The target is competence protein ComGG from Bacillus subtilis.

Target sequence: QYISRCMFEKETKELYIGENLLQNGVLLSIRHVLEERKGQEGTQQFLYGRVSYYIHDTSIKEQKEINLRVSTDSGTERTAQIVFDQKQKKLLRWTE

Starting antibody Fv, numbered sequentially along each chain: VH: QVQLVQSGAEVKKPGSSVKVSCKASGYTFSDYSISWVRQAPGQGLEYLGIISLPVGHTNYNEKFKGRVTITADKSTSTAYMELSSLRSEDTAVYYCARRDPPDDDDDDDPVVWGQGTMVTVSS VL: DVVMTQSPLSLPVTLGQPASISCRSSQSLLGSKGNTYLYWFQQRPGQSPRRLIYKVSNRDSGVPDRFSGSGSGTDFTLKISRVEAEDVGVYYCMQELRAPITFGQGTKLEIK

Co-folded model of the target and the binder:
């Protein structure tokens, strides 16, 4: 029982960390687009993990497709894709 | 010492494909992106595309639509560029280059180029 | 695509004299927080390209101080205060604000 509860708490912490990193990654990548920063990619280290993203132009000039990968310090990885419209400043899609 | 070492020169017939390798050493391969650029004899530089190893994503210059494929093997720290349906105008020196991860306040990591791979397309 | 236009395309220079290369972009290269993403590369005969200048005016490590970059918006200049024999080669401007990355046509510098 104690071991099962400890494993559940550790798994819940990992999910929360991963979700937090992903939220930060989405915000960073949107900032990159809106601030017109150089290049199509970025990487940021945080206390409990790392976020990386790549911004792809789409056939719709104002819309960017952004692929994200996050990894926790314990090695859990997650990916996501968003579509962001920089003219409307609106997140159109988020898939994991 | 950061190095990119490319595969040797190739002679190809029109309509065939070429795959150029780019072996990286001296840094953590998965932390950086690799881009590919070519230079036809007597001509300027032309961007082909990029593979982002941190994200695992590729992006290509639309000019090469459907003909270029960029891949990587993390276990051997090697990136590859394959160009298909070769034409005589694809004769060029092909370079790989390690790209700095974008941090707009920091552009300090030097761009590192491979030595170039001559690809000649002739009948 | 952002078109990068260099002039002149051929630049014969007397040894020890200054040289100046212009680059114009079809769109502003001004990006985040006032940075402008214009780069200069040198390619000596038979060698791979080498970055000289990043973000308009910053010299890369090991680049002699006789090289300087300037400009803003869409108009940029690379200057060599005193051309030396080792400066022979082709010089390219490049932009990295908008995908795809694009290069100027190149300026071939020769000693006359």
């Amino acid at each position: 029982q104690y071991i099962s509860r400890c494993m559940f708490e550790k798994e819940t912490k990992e999910l929360y960390i991963g979700e937090n990193l992903l939220q930060n990654g989405v915000l960073l990548s949107i900032r990159h687009v809106l601030e017109e920063r150089k290049g199509q990619e970025g990487t940021q280290q945080f206390l409990y993990g790392r976020v990386s993203y790549y911004i792809h132009d789409t056939s719709i000039k104002e819309q960017k497709e952004i692929n994200l990968r996050v990894s926790t310090d314990s090695g859990t990885e997650r990916t996501a894709q968003i579509v962001f419209d920089q003219k409307q400043k609106k997140l159109l899609r988020w898939t994991e | 010492q950061v190095q990119l070492v490319q595969s040797g020169a190739e002679v190809k017939k029109p309509g065939s494909s070429v795959k150029v390798s780019c072996k990286a050493s001296g840094y953590t391969f998965s932390d950086y992106s690799i881009s590919w650029v070519r230079q036809a004899p007597g001509q300027g530089l032309e961007y082909l595309g990029i593979i982002s190893l941190p994200v695992g994503h590729t992006n290509y210059n639309e000019k090469f639509k459907g003909r270029v494929t960029i891949t990587a093997d993390k276990s051997t720290s090697t990136a590859y560029m394959e160009l298909s349906s070769l034409r005589s105008e694809d004769t060029a020196v092909y370079y790989c280059a390690r790209r700095d991860p974008p941090d707009d306040d920091d552009d300090d990591d030097p761009v590192v180029w491979g030595q170039g791979t001559m690809v000649t397309v002739s009948s | 695509d952002v078109v990068m236009t260099q002039s002149p395309l051929s630049l014969p220079v007397t040894l020890g004299q200054p040289a100046s290369i212009s680059c114009r972009s079809s769109q502003s290269l001004l990006g985040s927080k006032g940075n402008t993403y214009l780069y200069w590369f040198q390619q000596r005969p038979g060698q791979s390209p080498r970055r000289l200048i990043y973000k308009v005016s910053n010299r890369d490590s090991g680049v002699p101080d006789r090289f300087s970059g300037s400009g803003s918006g869409t108009d940029f200049t690379l200057k060599i205060s005193r051309v030396e024999a080792e400066d022979v080669g082709v010089y390219y401007c490049m932009q990295e604000l908008r995908a795809p990355i694009t290069f100027g046509q190149g300026t071939k510098l020769e000693i006359k």

Every structure and binding outcome described here is a computational prediction rather than a measurement.

## Trial 1: Ser52Phe/Tyr37Asp

Heavy-chain Ser52Phe is paired with light-chain Tyr37Asp. The serine hydrogen-bonds to target Glu41 and rests against Tyr54, while the binder's tyrosine lies on target Lys38. Predicted binding is far weaker than in the starting design, which remains the incumbent. No reliable pose emerges, and the two effects cannot be separated.

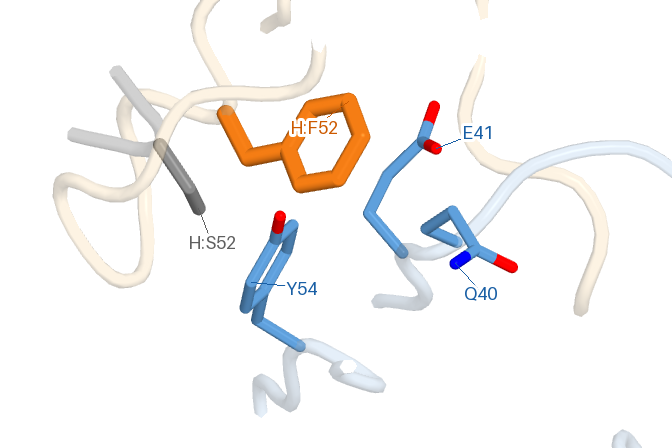
Heavy-chain Ser52Phe, with the old side chain gray, the new one orange, and target Gln40, Glu41 and Tyr54 blue. Each close-up shows one of several predicted models, with close polar atoms joined by dashes; the text goes by what most predictions agree on, which may be fewer bonds.

## Trial 2: Val55Thr

Heavy-chain Val55Thr alters a residue that nestles against target Ser52, Tyr53, Tyr54 and Asn67, its backbone hydrogen-bonded to Arg69. The computed binding outlook is strongly negative. The complex cannot be placed confidently, but since threonine nearly matches valine in shape, its hydroxyl probably suits this partly aromatic patch poorly.

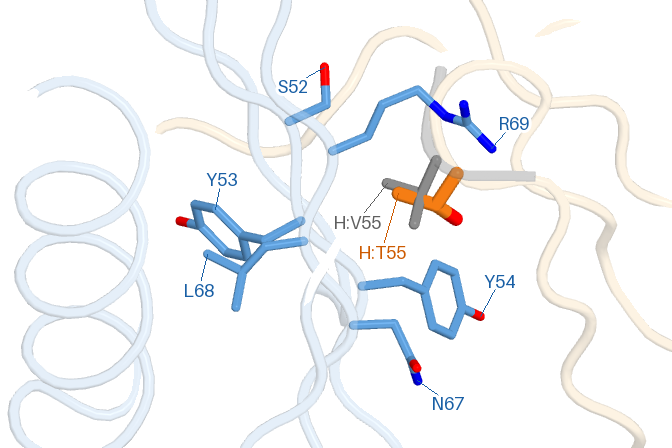
Heavy-chain Val55Thr with target Ser52, Tyr53, Tyr54, Asn67 and Arg69.

## Trial 3: Val55Tyr

Heavy-chain Val55Tyr replaces the same valine on the same patch with an aromatic residue. The substitution is predicted to be a large setback. The pose is again uncertain, and the ring may be too bulky for a site that accommodates valine.

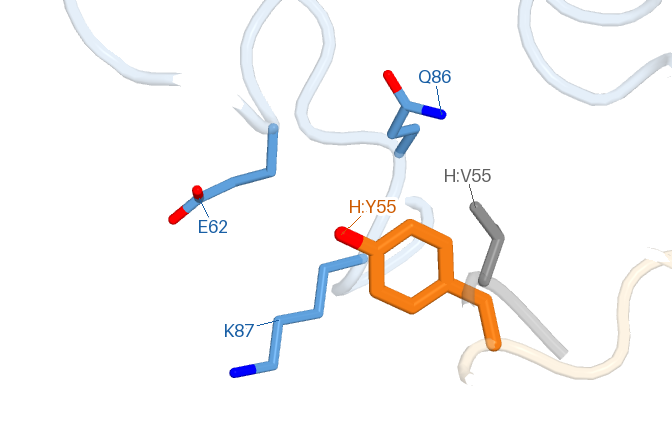
Heavy-chain Val55Tyr, with the old binder overlaid on the new pose, near target Glu62, Gln86 and Lys87.

## Trial 4: Pro101Gln/Arg98Lys

Heavy-chain Pro101Gln replaces a proline that grazes target Thr43, and light-chain Arg98Lys replaces an arginine salt-bridged to target Glu36. This binder is expected to hold the target about as well as the incumbent, which is retained. Neither new residue makes a lasting contact, but a new salt bridge from heavy-chain Arg99 to target Glu41 may compensate.

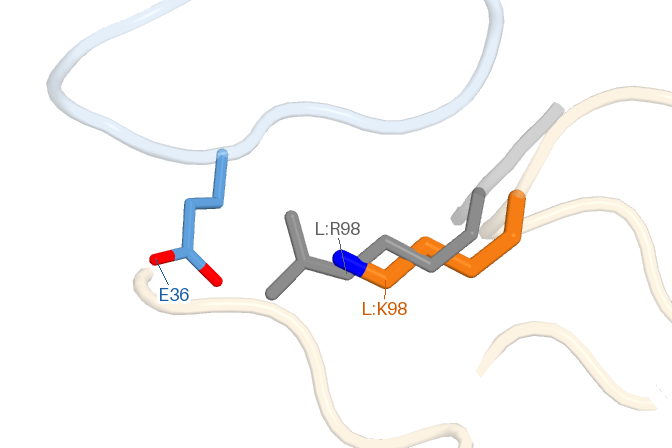
Light-chain Arg98Lys with target Glu36.

## Trial 5: Ser33Asp

Heavy-chain Ser33Asp changes a CDR-H1 serine that hydrogen-bonds to target Glu41. Once it is made, the modelled interaction is severely undermined. No dependable pose results, plausibly because a hydrogen-bond donor has become a carboxylate that repels the glutamate.

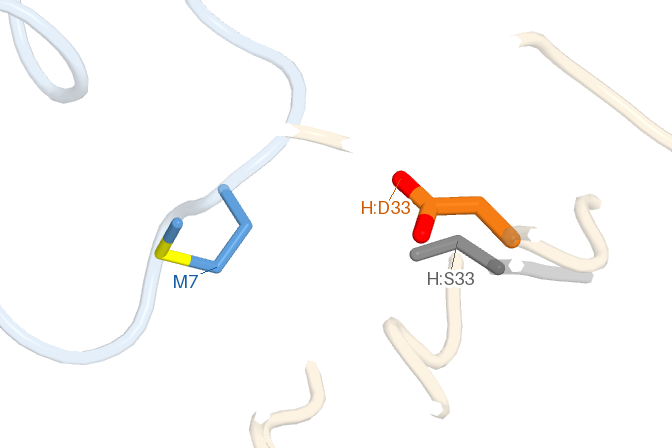
Heavy-chain Ser33Asp, with the old binder overlaid on the new pose, near target Met7.

## Trial 6: Tyr37Val

Light-chain Tyr37Val removes the ring lying against target Lys38. In this variant, predicted binding is far weaker than in the incumbent, and the pose is unresolved. The lysine probably favors a broad aromatic surface, which neither valine nor the earlier aspartate supplies.

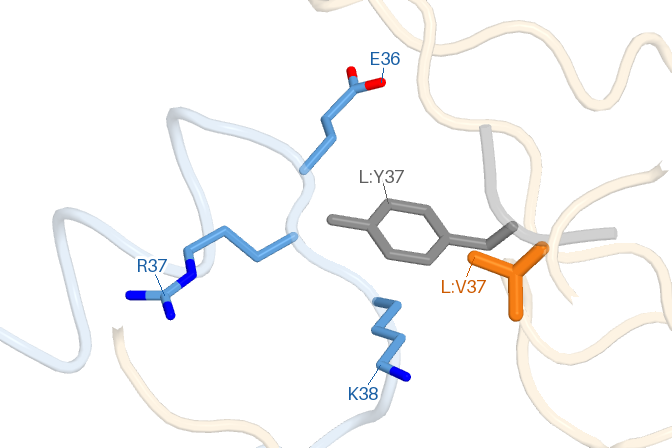
Light-chain Tyr37Val with target Glu36, Arg37 and Lys38.

## Trial 7: Asp104Glu

Heavy-chain Asp104Glu lengthens a CDR-H3 side chain salt-bridged to target Arg37. The computed binding outlook is positive, and the variant becomes the incumbent.

The glutamate pairs with target Arg31, leans on Leu28 and makes a backbone hydrogen bond to Gln44. Heavy-chain Asp106 takes over the bridge to target Arg37, and heavy-chain Pro102 bonds backbone to backbone with target Thr43, although heavy-chain Ser52 loses its bond to target Glu41. The extra methylene appears to let the same charge reach the target's helix.

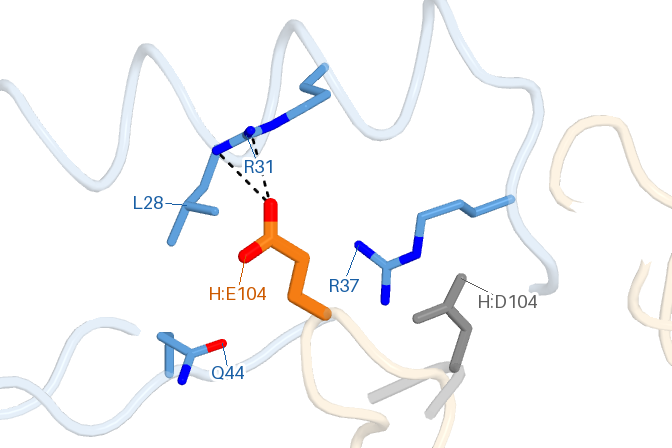
Heavy-chain Asp104Glu, with the old binder overlaid on the new pose, near target Leu28, Arg31, Arg37 and Gln44.

## Trial 8: Pro101Leu/Pro102Asp

Heavy-chain Pro101Leu/Pro102Asp replaces two prolines. The first now lies along target Glu41, Gly42 and Thr43, while the second touches target Lys38 and Glu41 and bonds to the Thr43 backbone. The pair is a predicted setback.

Leucine keeps the first proline's contacts, but aspartate makes only a backbone hydrogen bond to target Arg37, and heavy-chain Glu104 leaves target Leu28. A looser or more acidic loop could be responsible, though neither substitution is isolated.

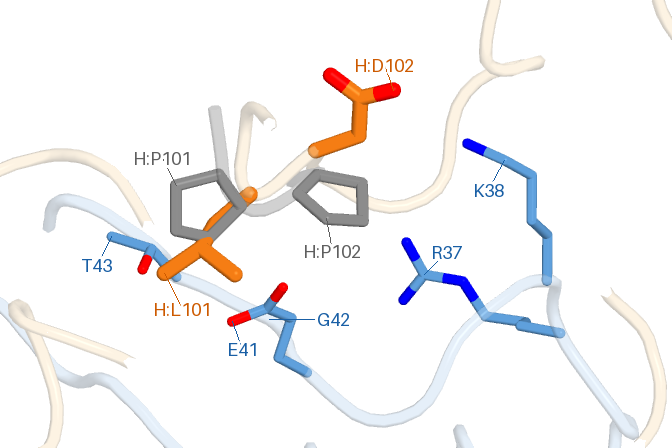
Heavy-chain Pro101Leu/Pro102Asp with target Arg37, Lys38, Glu41, Gly42 and Thr43.

## Trial 9: Lys33Arg

Light-chain Lys33Arg changes a CDR-L1 lysine resting on target Glu35. This binder is expected to stick about as well as the incumbent and is not kept. Arginine forms a salt bridge with target Glu35 but also approaches the positively charged Arg37, so attraction and repulsion may cancel.

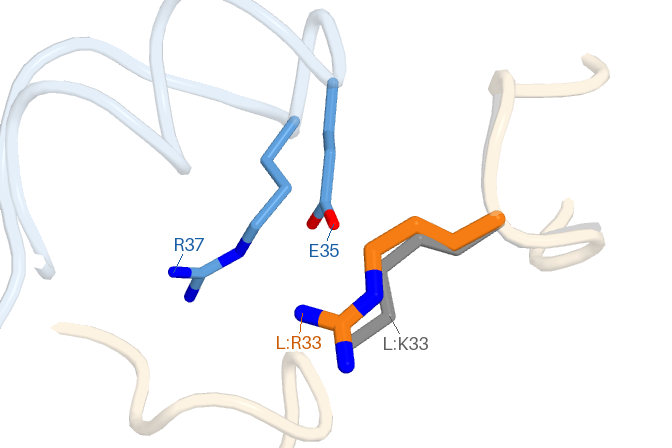
Light-chain Lys33Arg with target Glu35 and Arg37.

## Trial 10: Asp103Thr/Lys33Arg

Heavy-chain Asp103Thr accompanies light-chain Lys33Arg. The aspartate's backbone hydrogen-bonds to target Arg37, and the lysine touches target Glu35. With both substitutions made, the modelled interaction is strengthened, and both pass into the incumbent.

Threonine preserves the backbone bond and arginine behaves much as before, while heavy-chain Asp106 loses its hold on target Arg37 and Lys38. These contacts do not explain the gain. Because Lys33Arg alone is neutral, Asp103Thr probably contributes, perhaps by easing charge crowding in a very acidic loop.

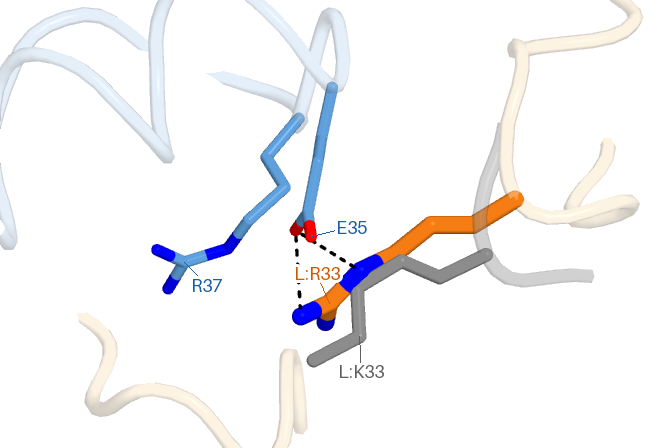
Light-chain Lys33Arg beside target Glu35 and Arg37.

## Trial 11: Ser52Ile

Heavy-chain Ser52Ile enlarges a CDR-H2 residue that now touches only target Tyr54. Predicted binding is far weaker than in the incumbent, with no trustworthy pose. The position seems to have little spare room, a reading consistent with the earlier phenylalanine variant.

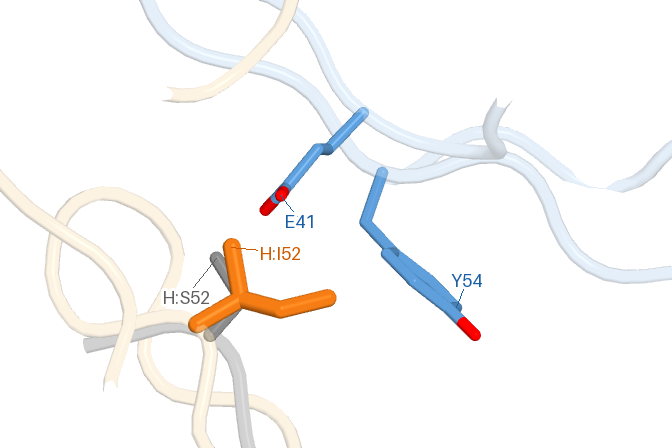
Heavy-chain Ser52Ile with target Glu41 and Tyr54.

## Trial 12: His57Phe

Heavy-chain His57Phe replaces a histidine that sits against target Tyr54 and Asn67 and hydrogen-bonds to the latter. The computed binding outlook is negative. Phenylalanine touches both residues and also target His56, but cannot form that hydrogen bond, suggesting that this site prefers a polar ring.

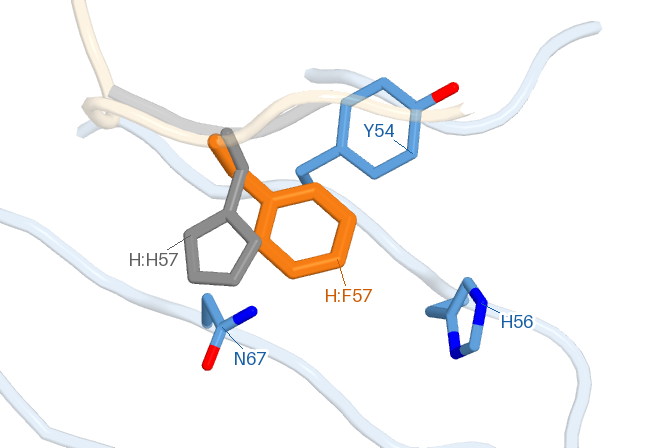
Heavy-chain His57Phe with target Tyr54, His56 and Asn67.

## Trial 13: Pro54Asp/Thr103Tyr

Heavy-chain Pro54Asp/Thr103Tyr alters residues whose backbones hydrogen-bond to target Arg69 and Arg37, respectively. Together the substitutions are predicted to be a large setback, leaving no credible pose. Lost rigidity in CDR-H2 or added bulk in CDR-H3 could each be the cause.

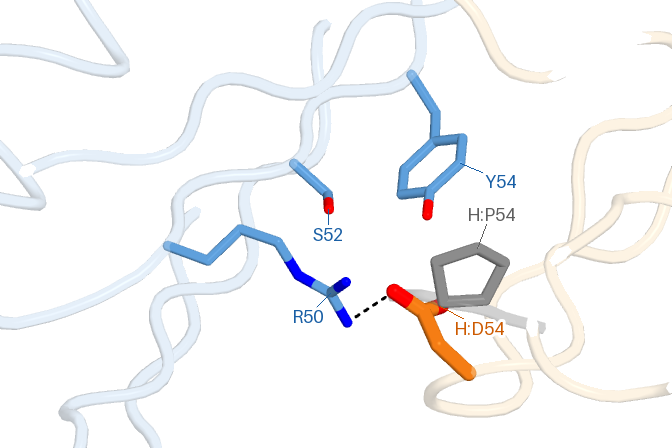
Heavy-chain Pro54Asp, with the old binder overlaid on the new pose, near target Arg50, Ser52 and Tyr54.

## Trial 14: Pro101Gly

Heavy-chain Pro101Gly removes the ring lying along target Glu41, Gly42 and Thr43. This binder is expected to hold the target far worse than the incumbent.

Glycine makes no stable contact, and heavy-chain Pro102 loses its backbone bond with target Thr43. Lost packing and added flexibility probably unsettle the loop. The earlier, neutral glutamine variant retains a side chain and comes from a design in which this position is scarcely engaged.

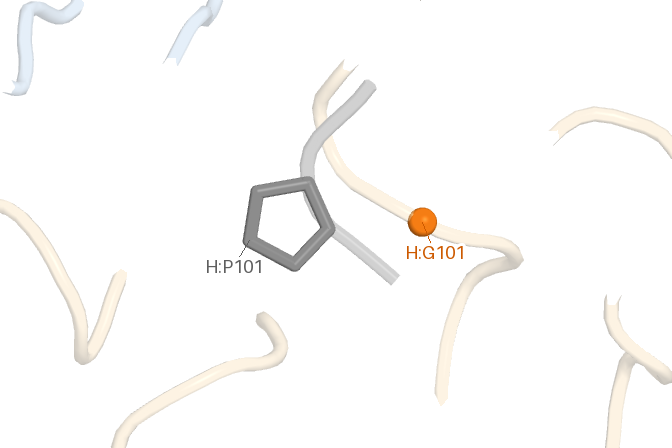
Heavy-chain Pro101Gly, with the old binder overlaid on the new pose and no target residue close enough to draw.

## Trial 15: Pro110Ser

Heavy-chain Pro110Ser changes a proline late in CDR-H3 that has no lasting contact with the target. Once it is made, the modelled interaction is greatly strengthened, and the variant becomes the incumbent.

Serine does not engage the target either. Elsewhere, heavy-chain Pro102 and Thr103 settle onto target Gly42 and Thr43, respectively, and light-chain Ser32 gains a backbone bond with target Glu36, while heavy-chain Asp108 loses a salt bridge to target Lys38. The effect is presumably indirect, with release of the proline's constraint letting the loop seat better.

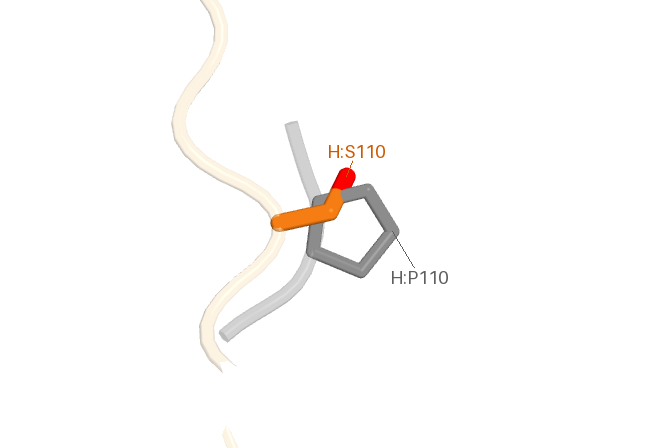
Heavy-chain Pro110Ser, with no target residue close enough to draw.

## Trial 16: Leu97Ala/Ala99Leu

Light-chain Leu97Ala/Ala99Leu redistributes bulk in CDR-L3, where the leucine brushes target Glu36 through Gly39 and the alanine rests on target Gln40. Predicted binding is weaker than in the incumbent.

The new alanine makes no steady contact, the new leucine still meets only target Gln40, and light-chain Ser32 loses its backbone bond with target Glu36. Either substitution may shift the light chain on this target loop.

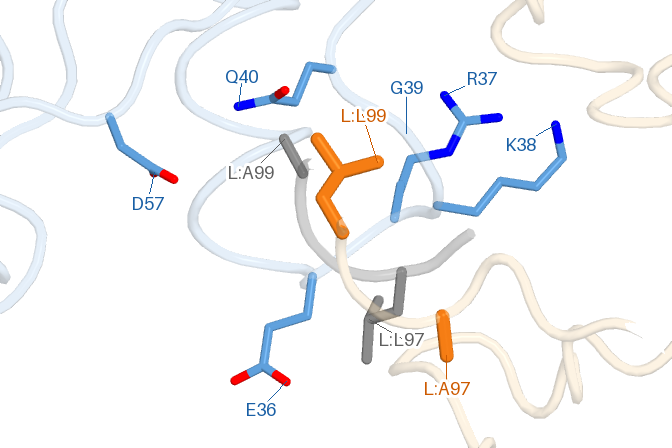
Light-chain Leu97Ala/Ala99Leu with target Glu36 through Gln40 and Asp57.

## Trial 17: Pro54Ser/Val55Tyr

Heavy-chain Pro54Ser/Val55Tyr replaces two residues whose backbones bond to target Arg69, the valine also covering the patch around target Tyr54. The computed binding outlook is strongly negative.

Serine only skims the target, and tyrosine meets target Asn67, Leu68 and Arg69 while giving up Ser52, Tyr53 and Tyr54. Given trial 3, the tyrosine's bulk may suffice to explain the loss, and the serine's share is unknown.

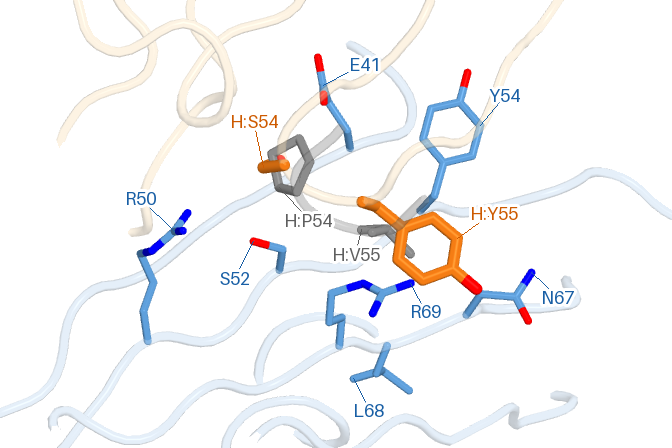
Heavy-chain Pro54Ser/Val55Tyr with target Glu41, Arg50, Ser52, Tyr54 and Asn67 through Arg69.

## The final design and the target's preferences

The best design is the incumbent from trial 15, carrying heavy-chain Asp103Thr/Asp104Glu/Pro110Ser and light-chain Lys33Arg. It is predicted to bind far better than the starting design, through a confidently modelled interface.

Final sequence: VH: QVQLVQSGAEVKKPGSSVKVSCKASGYTFSDYSISWVRQAPGQGLEYLGIISLPVGHTNYNEKFKGRVTITADKSTSTAYMELSSLRSEDTAVYYCARRDPPTEDDDDDSVVWGQGTMVTVSS VL: DVVMTQSPLSLPVTLGQPASISCRSSQSLLGSRGNTYLYWFQQRPGQSPRRLIYKVSNRDSGVPDRFSGSGSGTDFTLKISRVEAEDVGVYYCMQELRAPITFGQGTKLEIK

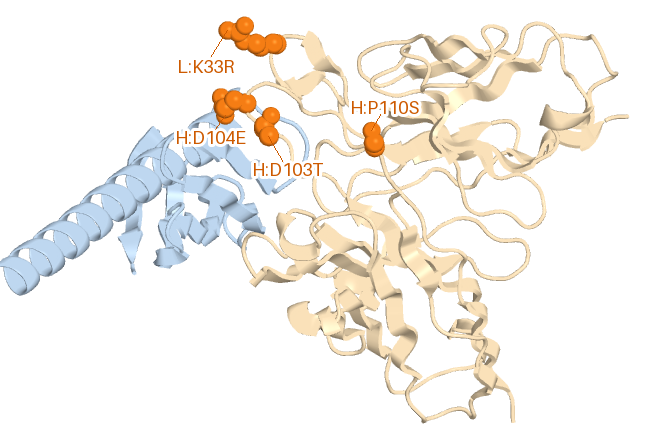
The final complex, with the target pale blue, the binder pale orange and side chains that differ from the start as orange spheres.

On the target's strands, the predictions favor compact heavy-chain residues: a hydrogen-bond donor at Ser33 for target Glu41 and, around target Tyr54, a small Ser52, a nonpolar Val55 and the polar ring of His57. In heavy-chain CDR-H3 they favor Pro101 and Pro102 along target Glu41 to Thr43, an uncharged Thr103, and a long acidic Glu104, which in the final model bridges target Arg31 and Arg37. Serine is preferred to proline at heavy-chain position 110, away from direct contact.

At the target loop around Lys38, the predictions favor an aromatic light-chain Tyr37. Light-chain Glu96 and heavy-chain Asp109 offer that lysine complementary charge, and light-chain Ser32 holds the nearby backbone, although these three are untested by substitution. The changes to avoid, as modelled, are an acid at heavy-chain position 33, bulk at 52 or 55, polarity at 55, glycine at 101, and loss of the light-chain Tyr37 ring.